# Minibinder design against a Streptomyces DUF6233 protein

The target is a DUF6233 domain-containing protein from Streptomyces. Its site combines strands, loops and a helical stretch, mixing hydrophobic side chains with acidic ones.

Target sequence: MSESGGISDLDKNRALADWLEWQLHRTRNRIRELEVEERQEQRAHERGQAEQSWKIQPNLSRDTAMLHRGGCSLSPQLGFINREEAIIALNEPDIEACRICHPEKGLRAA

Starting binder: MSLSAAERRFRRILRRIRVKAIVSREARKLGLSREEVREVVERTMRQLDRSGEDNFSNPELARLVKRVIAEVRQ

Predicted structure:
Amino acid sequence: MSESGGISDLDKNRALADWLEWQLHRTRNRIRELEVEERQEQRAHERGQAEQSWKIQPNLSRDTAMLHRGGCSLSPQLGFINREEAIIALNEPDIEACRICHPEKGLRAA
Amino acid sequence: MSLSAAERRFRRILRRIRVKAIVSREARKLGLSREEVREVVERTMRQLDRSGEDNFSNPELARLVKRVIAEVRQ
Repeated sequence: MSESGGISDLDKNRALADWLEWQLHRTRNRIRELEVEERQEQRAHERGQAEQSWKIQPNLSRDTAMLHRGGCSLSPQLGFINREEAIIALNEPDIEACRICHPEKGLRAA
Repeated sequence: MSLSAAERRFRRILRRIRVKAIVSREARKLGLSREEVREVVERTMRQLDRSGEDNFSNPELARLVKRVIAEVRQ
């Protein structure tokens, strides 16, 4: 059953609305994908930073400090230093290496 | 407003480590002796201690270290 004449303005706007709704669904799906990717990239960056960094934790009752790996759960998330600084810290007389996370492993390998 | 004595000691330990790292890099570039390195670190820390400021950026520390090196080598 074919109808003579063109498509009504009502029909044109109904078709447009359907197309826009479909486009909206596609865009929302793409946004969700990008959000997942962004979270994964952030987690990977944070993990890499924690594994490639060290921390200095003060002994509040003495003039000493303890060196930890950046990911060590035994110390707070502050006092971060890089590898070169960690090597220097390990050789300081008032800094001790954590006996649990063993931050010295891999630092002395030249 | 006031920092605990423990917090100030901790910041000084971190600052010392950072200064030593900067001086080590400059020593490799300039061929500083062990004695020169020790003197530069000591003078730099003395100046930082007297300044009363607690926050120095690494570029600020590097500029100060370079100035102290020039003084030591004169």

The 74-residue binder meets the site with its first helix. All structures and effects here are computed predictions, and real binding may differ. Each candidate carries replacements in the binder and is compared with the parent, the best design so far.

## 1. Ile13 to Arg, Arg18 to Lys

Ile13 rests on target Ile95, and Arg18 forms a salt bridge with target Glu85. Under these replacements, the interface is predicted to become stronger.

Arg13 keeps the Ile95 contact and adds a salt bridge and a backbone hydrogen bond to target Asp63, while Lys18 still pairs with Glu85. The new polar contacts may outweigh the salt bridges that binder Arg16 loses, though neither replacement is tested alone. This candidate becomes the parent.

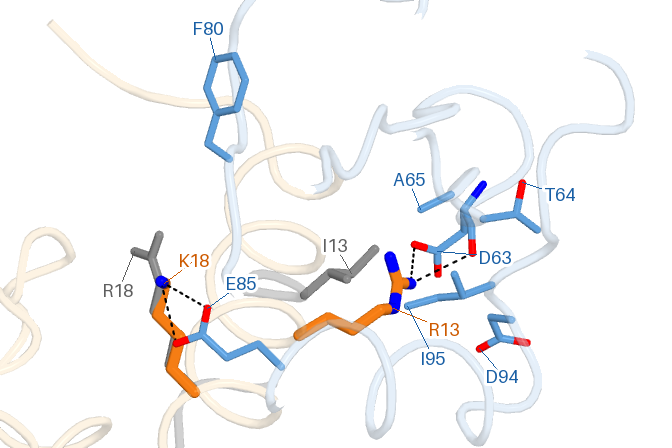
Ile13 to Arg and Arg18 to Lys near target Asp63, Glu85 and Ile95, with old side chains gray, new ones orange and target residues blue. These views use one predicted model apiece and draw its polar contacts as dashes; the text goes by what most predictions agree on, which may be fewer bonds.

## 2. Phe10 to Ala, Arg50 to Glu

Phe10 lies against target Ile56 and Pro58; Arg50, in the second helix, has no lasting target contact. With both changes built in, the target is expected to find the binder a tighter partner.

Ala10 retains only Pro58, and Glu50 stays clear of the target. Binder Arg13 now also reaches target Thr64, Ala65 and Asp94, so removing the ring may let the helix settle better. Both replacements carry forward.

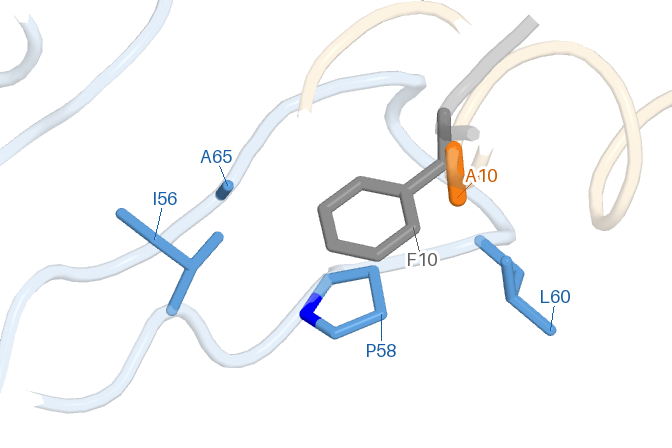
Phe10 to Ala beside target Ile56 and Pro58.

## 3. Glu7 to Lys, Ile17 to Pro, Arg28 to Leu

Glu7 touches target Leu60, Ile17 sits against target Glu85, Ile88 and Ala89, and Arg28 pairs with target Glu84. The predicted effect on binding is highly unfavorable.

The binder docks differently, with Pro17 on target Ile81, Leu28 on target Leu78 and Lys7 grazing target Glu92. Proline may distort the helix, and leucine cannot keep the salt bridge.

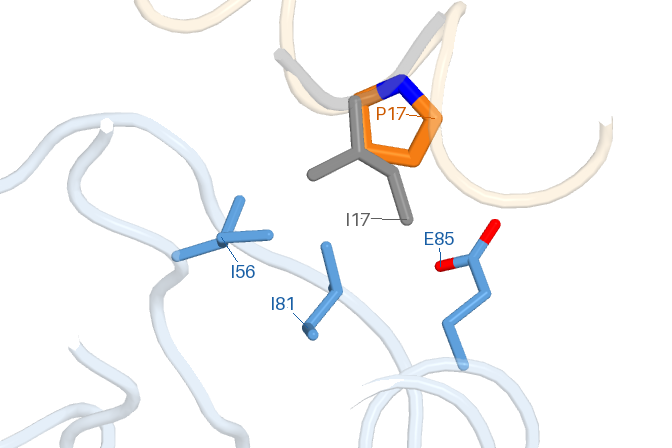
Ile17 to Pro near target Ile56, Ile81 and Glu85, with the parent laid onto the new pose.

## 4. Lys18 to Ala, Lys20 to Pro

Lys18 pairs with target Glu85, while Lys20 lies along target Ile88 and pairs with target Glu92. What these replacements do to modelled binding is weaken it sharply.

No reliable docked arrangement emerges. Losing both positive charges and putting proline inside the helix are plausible causes.

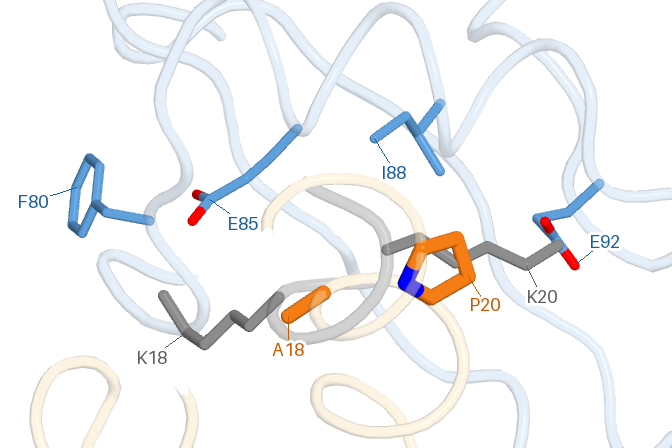
Lys18 to Ala and Lys20 to Pro on the parent's pose, near target Glu85, Ile88 and Glu92.

## 5. Arg13 to Ser, Lys20 to Arg, Ala21 to Gln

Arg13 engages target Asp63, Thr64, Ala65, Asp94 and Ile95. Lys20 contacts target Ile88 and Glu92, and Ala21 touches target Glu85. This candidate's predicted binding is much weaker than the parent's.

Its placement is uncertain. Serine lacks arginine's reach and charge, and glutamine may crowd the space alanine occupies.

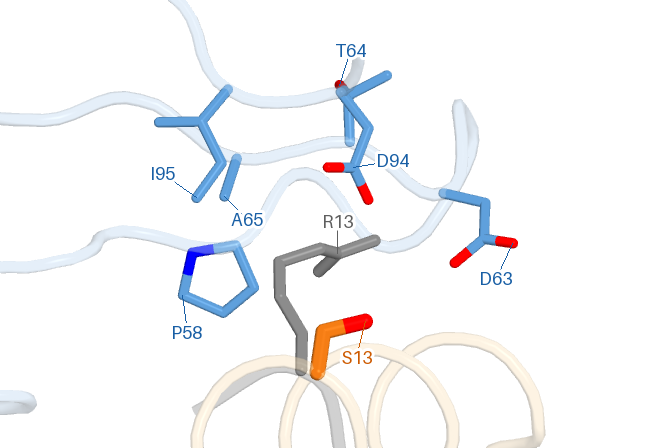
Arg13 to Ser on the parent's pose, near target Asp63, Asp94 and Ile95.

## 6. Ala6 to Tyr, Arg13 to Leu, Leu14 to Met

Ala6 touches target Leu60, Arg13 bridges target Asp63 and Asp94, and Leu14 only brushes target Ile81. All told, the candidate is expected to bind far more weakly.

Tyr6 spreads over the target around Pro58 and Leu60, Leu13 moves to target Ile56 and Pro58, and Met14 meets target Gly79. The added packing apparently cannot make up for arginine's salt bridges and hydrogen bonds.

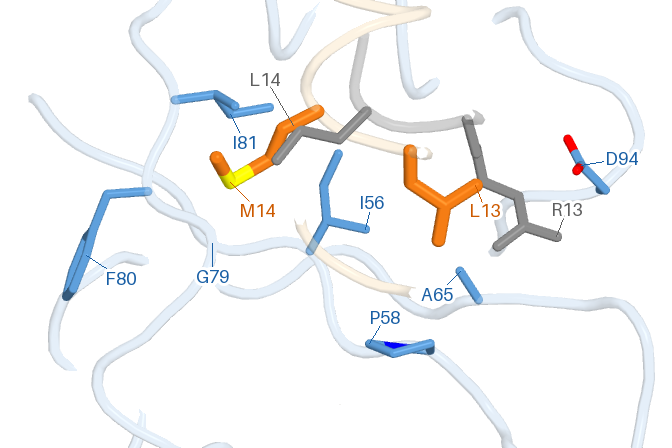
Arg13 to Leu and Leu14 to Met near target Ile56, Pro58, Gly79 and Asp94.

## 7. Glu7 to Asp, Arg25 to Trp

Glu7 rests on target Leu60, and Arg25 both lies against and pairs with target Glu84. Under these changes, the computed interface becomes much weaker.

The binder has no dependable position. Tryptophan offers Glu84 bulk without charge, and aspartate is shorter and less suited to a helix than glutamate; either could contribute.

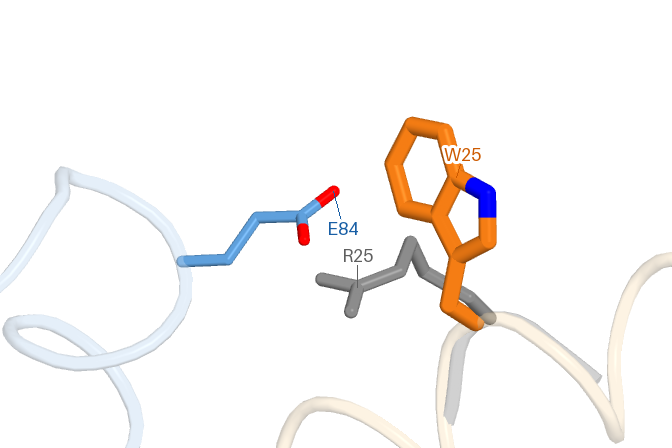
Arg25 to Trp on the parent's pose, beside target Glu84.

## 8. Ala6 to Ile, Arg16 to Asn, Lys20 to Trp

Ala6 contacts target Leu60. Arg16 and Lys20 both pair with target Glu92, and Lys20 also touches target Ile88. The target is predicted to find this candidate a far looser partner.

Docking is unresolved. Glu92 loses both its positive partners, a likely cost, and the larger side chains at 6 and 20 may fit poorly.

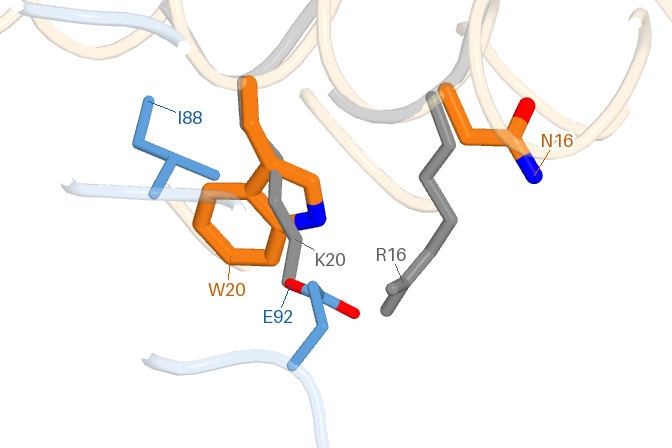
Arg16 to Asn and Lys20 to Trp on the parent's pose, near target Ile88 and Glu92.

## 9. Ala6 to Leu, Lys18 to His

Ala6 sits on target Leu60, and Lys18 forms a salt bridge with target Glu85. The computed effect on binding is strongly unfavorable.

Leu6 still touches Leu60, His18 makes a hydrogen bond in place of the salt bridge, and binder Arg16 lets go of target Glu92. Weaker charge pairing may matter, but these modest shifts do not fully explain so large a drop.

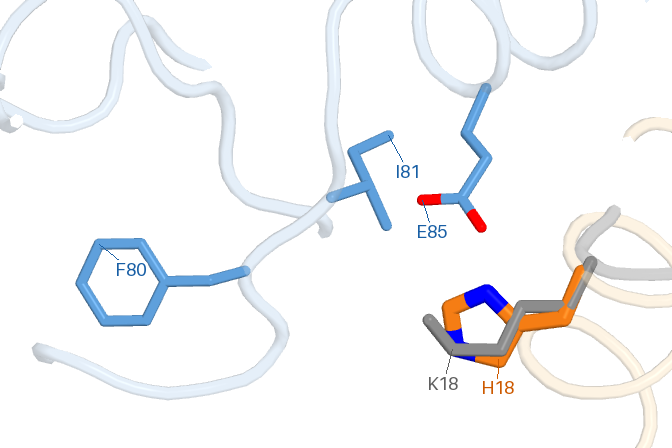
Lys18 to His near target Phe80, Ile81 and Glu85.

## 10. Arg13 to Thr, Lys20 to Pro

Arg13 pairs with target Asp63 and Asp94 and hydrogen-bonds to the target backbone; Lys20 contacts target Ile88 and Glu92. These replacements are expected to weaken binding greatly.

No trustworthy complex forms. Threonine is probably too short to span arginine's partners, while proline removes a charge and may kink the helix.

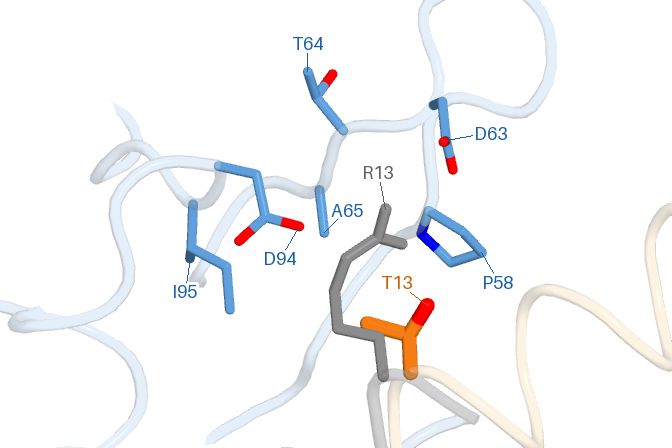
Arg13 to Thr on the parent's pose, near target Asp63, Thr64 and Asp94.

## 11. Leu14 to Met, Ile17 to Val, Ser24 to Ala

Leu14 grazes target Ile81, Ile17 lies against target Glu85, Ile88 and Ala89, and Ser24 has no persistent target contact. Modelled binding is stronger than the parent's.

Met14 reaches target Ile56, Gly79 and Ile81, and Val17 adds Ile56 to the existing contacts. Binder Arg16 gains a salt bridge to target Asp94. Flexible methionine and compact valine may fit this surface better together, and Ala24, still out of contact, may steady the helix. Met14 also appears in candidate 6, so it is no guarantee alone. All three replacements enter the new parent.

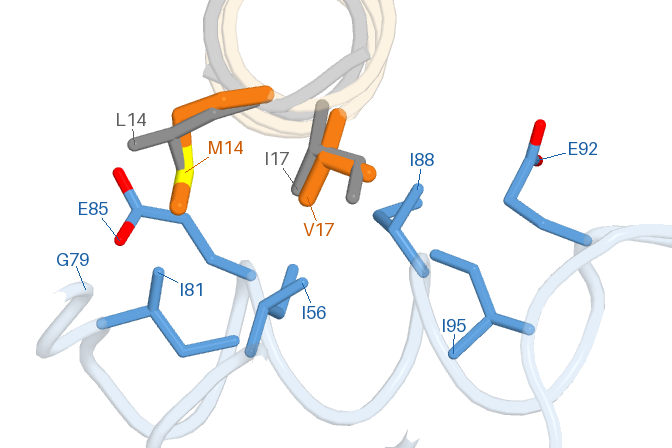
Leu14 to Met and Ile17 to Val near target Ile56, Gly79, Ile81 and Ile88.

## 12. Arg9 to Ser, Lys18 to Arg

Arg9 lies against and pairs with target Asp63, and Lys18 pairs with target Glu85. Overall, this candidate is predicted to bind more weakly.

Ser9 offers Asp63 only a hydrogen bond. Arg18 keeps its salt bridge and adds a hydrogen bond to the backbone of target Phe80, making the lost charge at 9 the likelier cause.

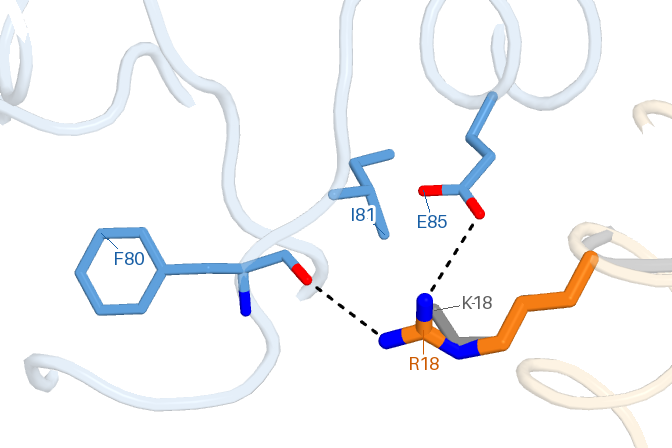
Lys18 to Arg near target Phe80 and Glu85.

## 13. Ser2 to Pro, Val40 to Thr

Neither Ser2, in the opening loop, nor Val40, in the second helix, regularly touches the target. Under these replacements, the predicted interface is about as strong as before.

Both new residues stay off the interface, probably why little changes. The parent is kept.

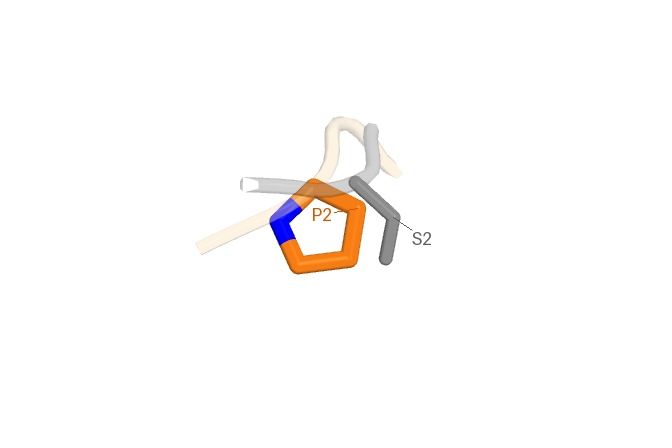
Ser2 to Pro, with no target residue close enough to draw.

## 14. Arg13 to Met, Val17 to Ile

Arg13 makes salt bridges, backbone hydrogen bonds and packing contacts around target Asp63 and Asp94. Val17 touches target Ile56, Glu85, Ile88 and Ala89. With these changes, the target is expected to find the binder a looser partner.

Met13 packs against target Thr64, Ala65 and Ile95 but loses the polar bonds, suggesting that length alone is not enough. Ile17 gains Ile95 while giving up Ile56 and Ile88, which may also contribute.

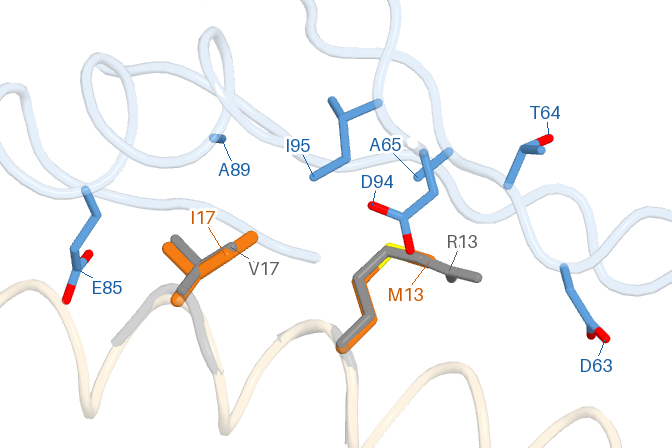
Arg13 to Met and Val17 to Ile near target Asp63, Ala89, Asp94 and Ile95.

## 15. Glu26 to Gln, Gln47 to Glu, Pro59 to Ala

These residues, one in each helix, make no sustained contact with the target. The computed effect on binding is essentially nil.

The new side chains make none either, and the positions seem tolerant of these changes. The parent stays.

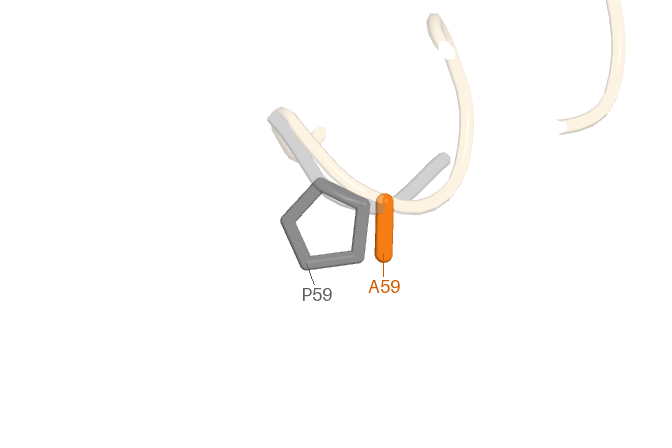
Pro59 to Ala, with no target residue near enough to show.

## 16. Arg9 to Glu, Val17 to Glu, Lys18 to Glu

Arg9 and Lys18 pair with target Asp63 and Glu85, and Val17 nestles among target Ile56, Glu85, Ile88 and Ala89. These replacements weaken predicted binding severely.

The binder finds no convincing placement. The glutamates probably repel the acidic site, and one puts charge on a largely hydrophobic patch.

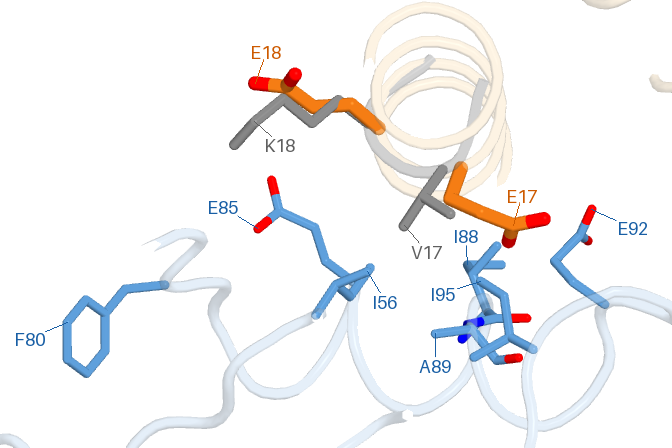
Val17 to Glu and Lys18 to Glu on the parent's pose, near target Ile56, Glu85 and Ile88.

## 17. Glu7 to Arg, Arg28 to Phe

Glu7 touches target Leu60, and Arg28 pairs with target Glu84. Expected binding is far weaker than the parent's.

The docking cannot be trusted. Phenylalanine cannot form the salt bridge, and Arg7 adds positive charge to an already basic helix; their shares of the loss cannot be separated.

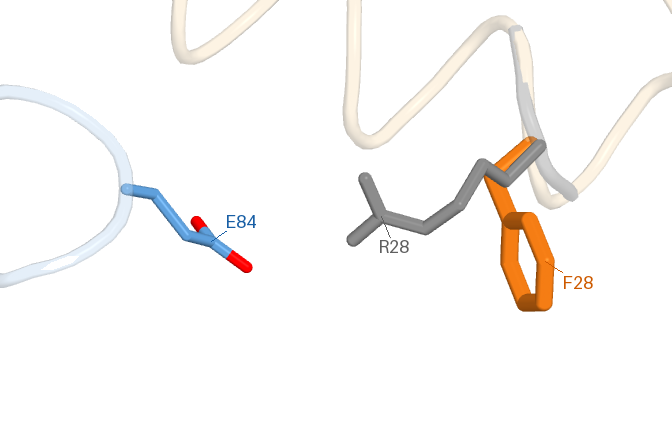
Arg28 to Phe on the parent's pose, beside target Glu84.

## 18. Leu3 to Pro, Phe56 to Ser, Lys66 to Leu

The binder's loop residues Leu3 and Phe56, and Lys66 in its third helix, have no steady hold on the target. Taken together, the changes give a candidate predicted to bind more weakly.

The new residues also stay off the interface, so contacts do not explain this. An effect on the binder's own fold is possible.

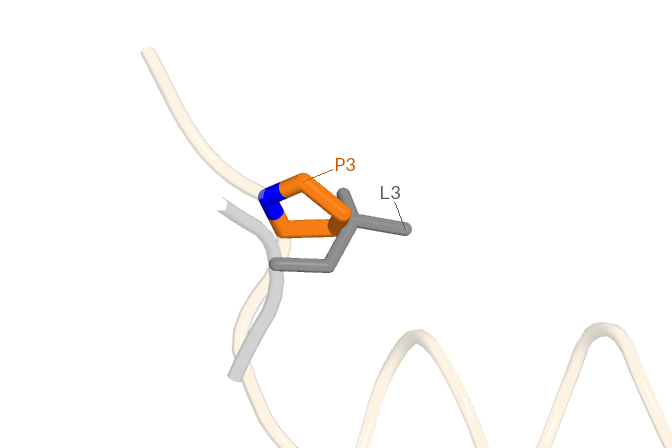
Leu3 to Pro, with no target residue within drawing range.

## The best design and what the target wants

Candidate 11 is the best overall, with a confidently modelled interface and predicted binding far stronger than the starting design's. It combines Phe10 to Ala, Ile13 to Arg, Leu14 to Met, Ile17 to Val, Arg18 to Lys, Ser24 to Ala and Arg50 to Glu.

Final binder: MSLSAAERRARRRMRRVKVKAIVAREARKLGLSREEVREVVERTMRQLDESGEDNFSNPELARLVKRVIAEVRQ

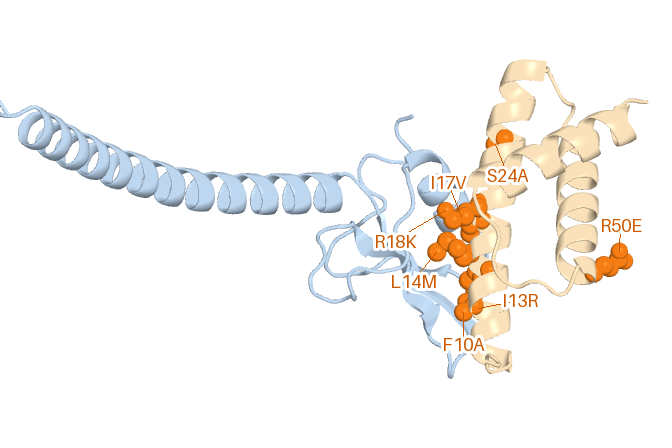
The final complex, with the target pale blue, the binder pale orange and side chains that differ from the start as orange spheres.

The predictions favor an unbroken first helix with long, positive side chains facing the target's acids. Binder Arg13 appears central, linking target Asp63 and Asp94 while bonding to the backbone. Binder Arg9 serves target Asp63, Arg16 and Lys20 serve Glu92, Lys18 serves Glu85, and Arg25 and Arg28 serve Glu84.

Between these charges, the favored binder has small alanines at 6, 10 and 21, and Met14 and Val17 against the patch around target Ile56. Its Glu7 rests on target Leu60.

Since replacements come in groups, individual credit is uncertain. The predictions nevertheless argue against proline within the binding helix, neutral or acidic substitutes for its salt-bridging residues, and extra bulk at position 6. Even changes away from the interface can carry a predicted cost.